Researcher: The target is 3'-to-5' oligoribonuclease A from Lactobacillales: MSVQANILEEIKAYETIMIHRHQRPDPDAIGSQVGLAELLRASFPEKKVYQVGGATGDLGYLAQMQEVDDATYQGALVIVTDTANAPRISDERFAMGDKLIKIDHHPNEEPYGDLMWVQAAASSCSEIIAEFWQLFPEELHMTKEAARLLYAGIVGDTGRFCTRPLLLTP

The starting binder is a nanobody: QVQLVESGGGLVQAGGSLRLSCAASRSKIIIRRMGWYRQAPGKQRELVADIKLGGRTNYADSVKGRFTIARDNAKNTAYLQMNSLKPEDTAVYYCNAKDILPYREGLWGQGTQVTVSS

This is the structural model for those sequences.
């Protein structure tokens, strides 16, 4: 089974999913984190999916972070996107869940997690998340909001000066 | 590098109590789970109890209600309180700790003998 299939199986096994990213996020950090969160919410509406992290700086108009209690991590799957090493993860509670997954595009010189999907040839982590959707089209459902976030991450352009909708659907 | 420092154990009469402790040195590495396995002669090593960073505990059926695991995250130390000990609890008890690094079965302590006399 591929690492992508194993990640999907872990997602399906957990009712609570916490998605983390690095400190001082750029558009790819927000795009991959929240794009994945929106993808999973649309695909598995019964699950509780949270995007967690510190201050977003100028990127708050793209997405808002959620505040969760420490107890929410009990029995949860934790996914960290776009973060090459553990010290850069913006919320230290990433280690509190049952299982930890790393999804990243930086060279994997400082590995962490129970499962790792690292594609160093990819120019962004947001395009890795788009690939995840493309690999499992019957299980994962793209929405306009997920597509907007992933596109912002892929191009590094938040669309802040442009109102044209993002087009990641066929 | 993380090293596990174990203490506690020894000889006790049936019905008695013992407390094991396990401290993870060099706290730079985040320890996600700490716990104990035990191995009696001629048997396979089995989980006794573990505790995750968020406080969630897991116990073997044979020790539920008698053993309590706790964790002091500031000291990176776990404690196993063993009450109502039975001769069947006689084993070497091994502290085990899992960090955030991949491909690790965990770090193992040297083991502590617990002997429960009838």
């Amino acid at each position: 089974m591929s690492v992508q299939a194993n990640i999907l199986e872990e997602i399906k096994a957990y009712e609570t999913i916490m998605i983390h990213r690095h400190q001082r996020p750029d558009p790819d950090a927000i795009g991959s984190q929240v794009g994945l969160a929106e993808l999973l919410r649309a695909s598995f509406p019964e699950k509780k999916v949270y995007q967690v992290g510190g201050a977003t700086g100028d990127l708050g108009y793209l997405a808002q972070m959620q505040e969760v209690d420490d107890a929410t991590y009990q029995g949860a799957l934790v996914i960290v996107t776009d973060t090459a090493n553990a010290p850069r993860i913006s919320d230290e509670r990433f280690a509190m869940g049952d299982k930890l997954i790393k999804i990243d595009h930086h060279p994997n010189e400082e590995p962490y997690g129970d499962l790792m999907w690292v594609q160093a040839a990819a120019s962004s982590c947001s395009e890795i998340i788009a690939e995840f959707w493309q690999l499992f089209p019957e299980e994962l459902h793209m929405t306009k909001e997920a597509a907007r976030l992933l596109y912002a991450g892929i191009v590094g352009d938040t669309g802040r000066f442009c109102t044209r909708p993002l087009l990641l659907t066929p | 590098q993380v090293q596990l420092v174990e203490s506690g154990g020894g000889l006790v009469q049936a019905g008695g109590s013992l407390r094991l402790s396990c401290a993870a040195s060099r706290s730079k590495i985040i320890i996600r789970r700490m716990g104990w396995y035990r191995q009696a002669p001629g048997k396979q090593r089995e989980l006794v109890a573990d505790i995750k960073l968020g406080g969630r505990t897991n116990y073997a059926d044979s020790v539920k209600g008698r053993f309590t695991i706790a964790r002091d995250n500031a000291k990176n130390t776990a404690y196993l309180q063993m009450n109502s000990l039975k001769p069947e609890d006689t084993a070497v008890y091994y502290c085990n700790a899992k960090d955030i690094l991949p491909y690790r079965e965990g770090l193992w302590g040297q083991g502590t003998q617990v002997t429960v006399s009838s």

Where does it sit?

Modeller: All structures and binding effects here are computed, not measured, and numbering is sequential along each chain, not an antibody scheme. The binder's CDR2 lies against the target's Gln74 and helical Ala95 and Met96, forming salt bridges to target Asp98. CDR1 and CDR3 both meet target Phe94 and Asp114, and CDR3 also reaches target Pro111, Gly113 and Met116.

Researcher: The first step changes binder lysine 52 and leucine 53 to arginine, both in CDR2. Does that hurt binding?

Modeller: No, it is predicted to help, and both are kept. Arg52 retains the salt bridge to target Asp98, while Arg53, with its long aliphatic stem, rests on target Ala95 and Met96 as leucine does. These unchanged contacts don't explain the gain, and neither substitution can take sole credit.

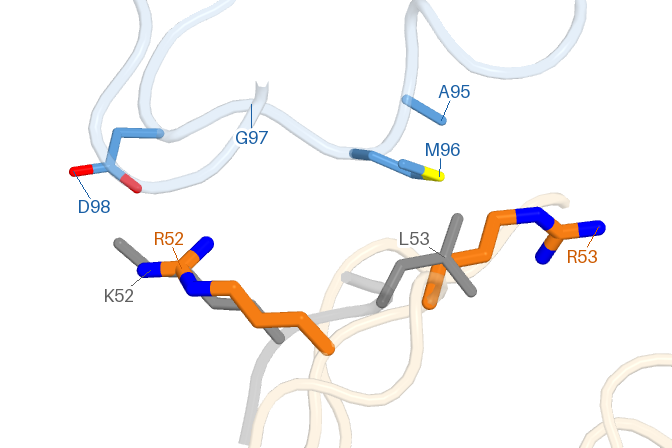
Lysine 52 and leucine 53 to arginine, with old side chains gray, new ones orange, and target Ala95, Met96, Gly97 and Asp98 blue. Only one of the repeated predictions is pictured each time, with dashes for its possible hydrogen bonds; some don't hold up in repeat predictions, and the text doesn't count them.

Researcher: Is isoleucine 100 to tyrosine, in CDR3, an improvement or a regression?

Modeller: A large predicted regression, so it is dropped. Isoleucine nestles against target Phe94, Leu100 and Tyr112, with a backbone hydrogen bond to Gly113. The variant cannot be placed reliably, leaving the cause unclear.

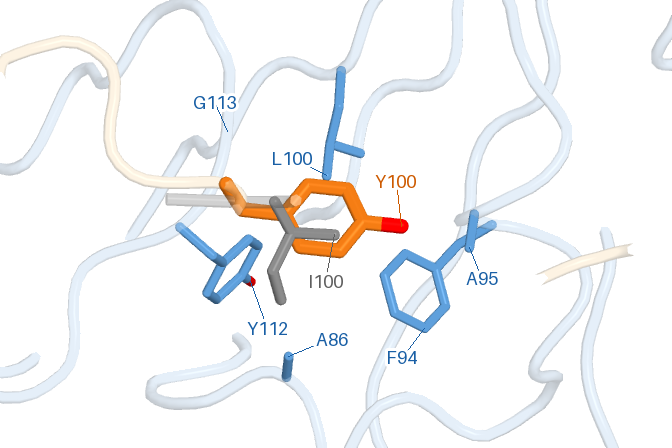
Isoleucine 100 to tyrosine, near target Phe94, Leu100, Tyr112 and Gly113.

Researcher: Is binder arginine 52 to threonine likely to strengthen binding?

Modeller: Yes, the prediction favors it, and it becomes the running best. The salt bridge goes, and threonine only grazes target Met96 and Asp98. However, binder Gly54 gains a backbone-to-backbone hydrogen bond with target Met96, and binder Arg56 meets target Gly75. The smaller side chain may let CDR2 settle closer.

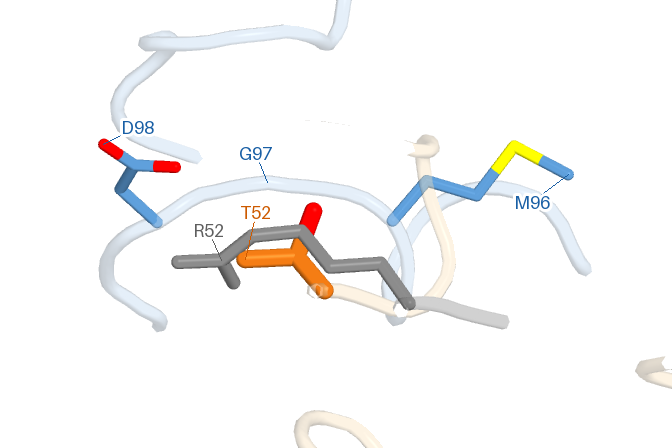
Arginine 52 to threonine, beside target Met96, Gly97 and Asp98.

Researcher: Does lysine 28 to aspartate, in CDR1, hurt binding?

Modeller: No, modelled binding improves, and it carries forward. Neither residue holds a steady contact with the target, but binder Arg32 gains packing against target Ala95 and Leu100. Any benefit of the charge reversal is presumably indirect.

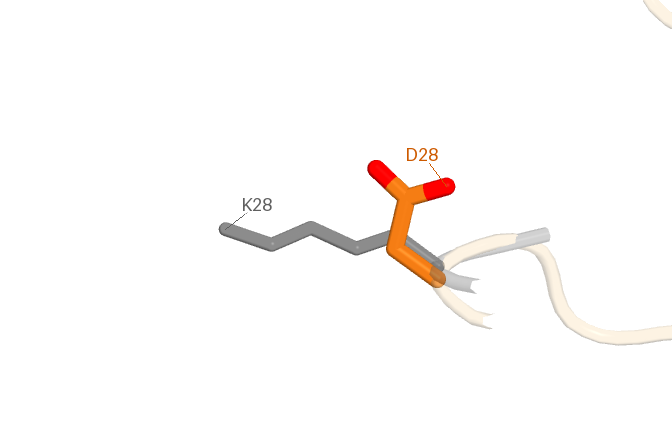
Lysine 28 to aspartate, with no target residue close enough to draw.

Researcher: On this new background, is binder isoleucine 100 to tyrosine an improvement or a regression?

Modeller: Again a large computed regression. Isoleucine, which stays, contacts target Tyr112 and bonds to the Gly113 backbone, whereas the variant has no dependable binding position to interpret.

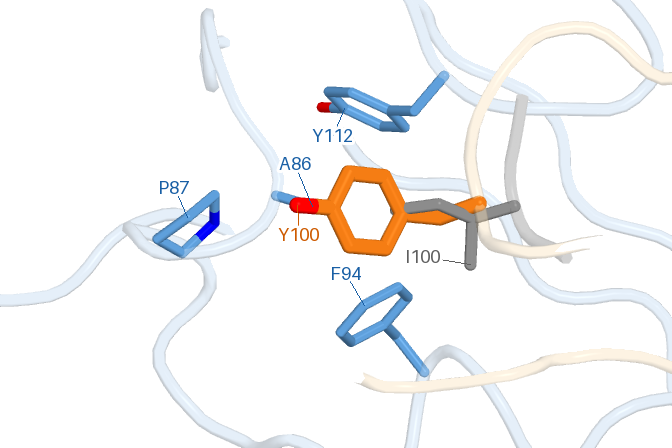
Isoleucine 100 to tyrosine, near target Ala86, Pro87, Phe94 and Tyr112.

Researcher: Is binder arginine 53 to lysine likely to strengthen binding?

Modeller: No, it is predicted to be neutral, so arginine remains. Both lie against target Ala95 and Met96, suggesting that either aliphatic stem suits this nonpolar patch.

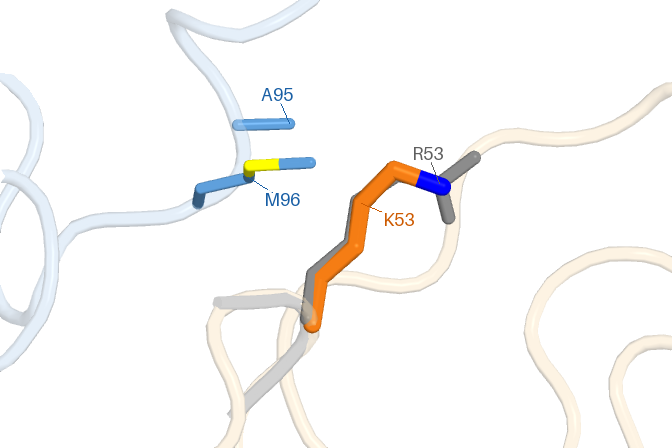
Arginine 53 to lysine, beside target Ala95 and Met96.

Researcher: The next step pairs arginine 33 to serine in CDR1 with glycine 55 to threonine in CDR2. Does it hurt?

Modeller: Yes, predicted binding suffers badly, and neither is kept. In the running best, Arg33 hydrogen-bonds to the backbone of target Asp98, and Gly55 brushes target Gln74. The variant has no trustworthy placement. Losing the arginine's bond is a plausible cause, but the two effects can't be separated.

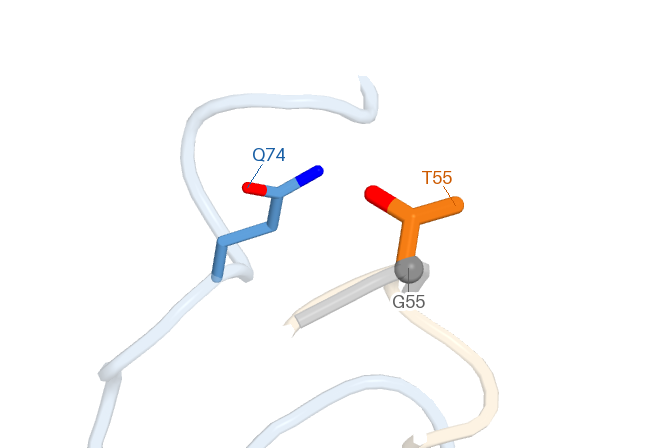
Glycine 55 to threonine near target Gln74, with the variant laid onto the earlier design's pose.

Researcher: Is arginine 56 to glycine, in CDR2, an improvement or a regression?

Modeller: A predicted improvement, and the new running best. Arginine leans on target Gln74, Gly75 and Asp98 and forms a salt bridge with Asp98, while glycine hardly reaches Gln74. Lost contacts don't explain a gain, though glycine's flexibility might ease the loop's fit.

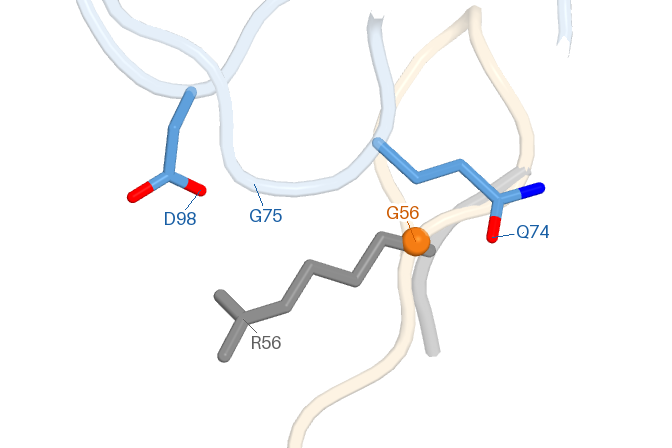
Arginine 56 to glycine, beside target Gln74, Gly75 and Asp98.

Researcher: Is arginine 104 to glutamate, in CDR3, likely to strengthen binding?

Modeller: No, expected binding is about the same, and arginine stays. Neither side chain engages the target steadily, which may be why reversing the charge is tolerated. Binder Ile100 picks up contact with target Phe94, without evident benefit.

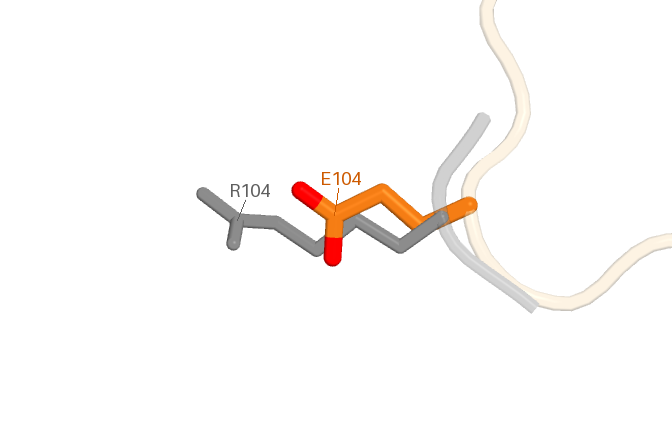
Arginine 104 to glutamate, with no target residue close enough to draw.

Researcher: Do binder glycine 55 to alanine and glycine 56 to valine together hurt binding?

Modeller: Yes, the computed loss is large, and both glycines remain. Ala55 gives up a faint touch on target Gln74, while Val56 now presses against that residue. Binder Ile100 gains contact with target Leu100, but binder Gly54 loses its backbone hydrogen bond to Gln74. The added side chains may distort CDR2, though neither can be blamed alone.

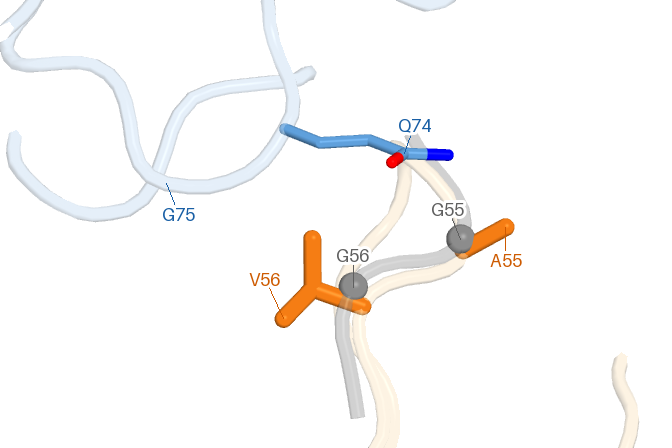
Glycine 55 to alanine and glycine 56 to valine, beside target Gln74 and Gly75.

Researcher: Is glycine 54 to threonine, in CDR2, an improvement or a regression?

Modeller: A severe predicted regression, and it is discarded. The glycine's backbone hydrogen-bonds to both target Gln74 and Met96, while the variant finds no convincing position. A branched side chain may be incompatible with that close approach.

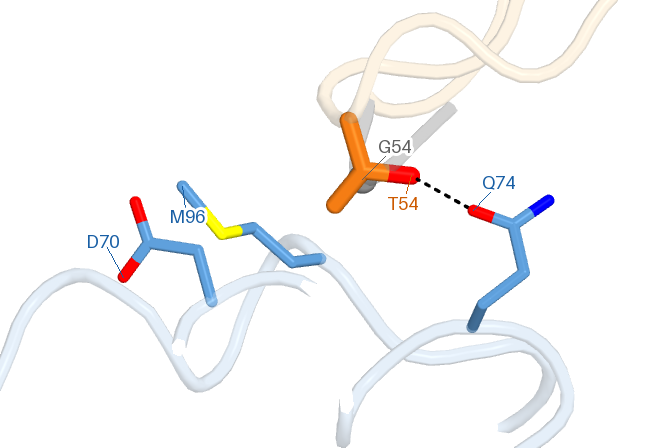
Glycine 54 to threonine, near target Asp70, Gln74 and Met96.

Researcher: Is proline 102 to methionine, in CDR3, likely to strengthen binding?

Modeller: No, it is expected to weaken it greatly, so proline stays. Proline sits against target Pro111 and Met116. Methionine keeps only the Met116 contact, and binder Ile100 loses its packing against target Tyr112. The rigid ring probably helps shape CDR3 to this surface.

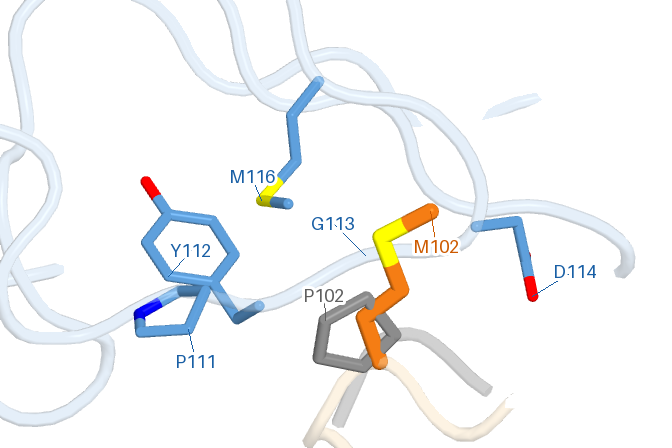
Proline 102 to methionine, near target Pro111, Tyr112 and Met116.

Researcher: Does binder glycine 55 to histidine, combined with isoleucine 100 to tyrosine, hurt binding?

Modeller: No, predicted binding is essentially unchanged, and the pair isn't adopted. Histidine, like glycine, just skims target Gln74. Tyrosine keeps the contact with target Tyr112 and the Gly113 backbone bond, and adds packing against target Ala86 and Phe94. The ring can therefore fit, so bulk alone can't explain its earlier losses. The contacts don't reveal why it fares differently alongside His55.

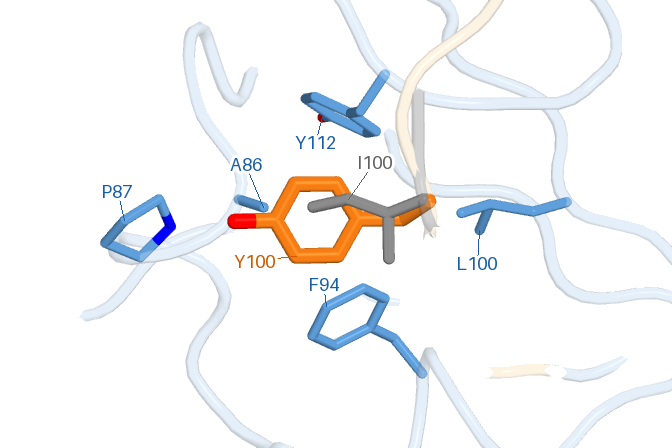
Isoleucine 100 to tyrosine, near target Ala86, Phe94, Leu100 and Tyr112.

Researcher: Is binder threonine 52 to histidine an improvement or a regression?

Modeller: A large modelled regression, so threonine stays. Histidine still brushes target Gly97 and Asp98, but no longer Met96. Binder Arg32 trades packing against target Leu100 for a hydrogen bond to the Asp98 backbone, and binder Gly54 loses its bond to Met96. That bond is also absent with arginine at 52, suggesting that larger residues hold the loop away.

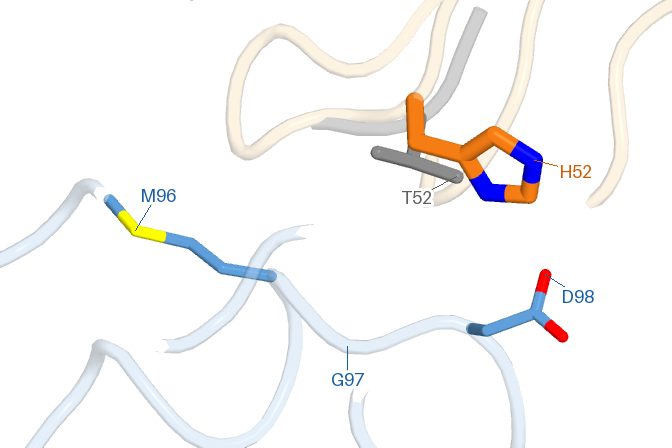
Threonine 52 to histidine, beside target Met96, Gly97 and Asp98.

Researcher: Are binder glycine 54 to alanine and proline 102 to valine together likely to strengthen binding?

Modeller: No, they are predicted to weaken it sharply, and both are dropped. Ala54 packs against target Tyr73, Gln74 and Met96, keeping the hydrogen bond to Gln74 but losing the one to Met96. Val102 leaves target Pro111 and Met116 and scarcely meets Gly113, while binder Ile100 shifts from target Tyr112 to Phe94. Either substitution could be responsible, since both positions are sensitive when changed alone.

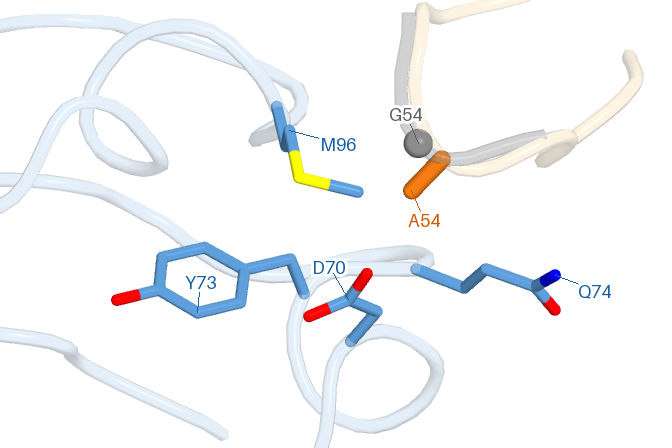
Glycine 54 to alanine, near target Tyr73, Gln74 and Met96.

Researcher: Which design is best overall?

Modeller: The one with Asp28, Thr52, Arg53 and Gly56, which has a confidently modelled interface and is predicted to bind far better than the start: QVQLVESGGGLVQAGGSLRLSCAASRSDIIIRRMGWYRQAPGKQRELVADITRGGGTNYADSVKGRFTIARDNAKNTAYLQMNSLKPEDTAVYYCNAKDILPYREGLWGQGTQVTVSS

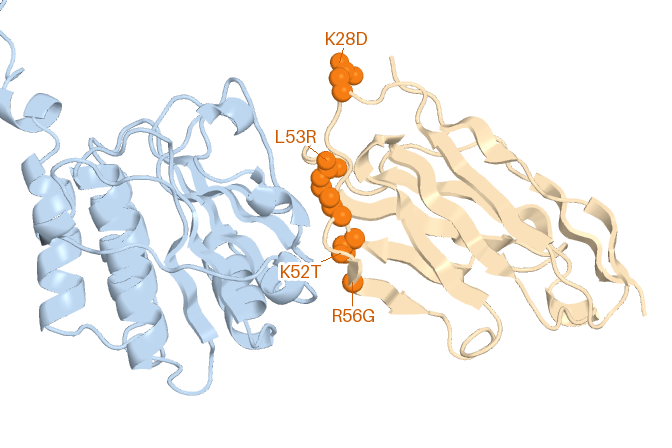
The final complex, with the target pale blue, the binder pale orange, and side chains that differ from the start as orange spheres.

Researcher: What does this target want from a binder?

Modeller: The predictions favor a close backbone fit supported by basic and nonpolar side chains. Binder Arg32 and Lys98 pair with target Asp114, and binder Arg33 with target Asp98, though none is tested alone. In CDR2, they favor a small residue such as threonine at 52, a long stem at 53 over target Ala95 and Met96, glycine at 54 bonding to target Gln74 and Met96, and glycine at 56. In CDR3, they favor Ile100 against target Tyr112 and Gly113, and Pro102 against target Pro111 and Met116. Away from the contacts, aspartate is preferred to lysine at binder position 28.

They argue against bulk at binder position 52, a side chain at 54 and replacing Pro102, while tyrosine at 100 is tolerated only alongside His55. Extra salt bridges are not automatically useful: predicted binding improves when binder positions 52 and 56 give up theirs to target Asp98.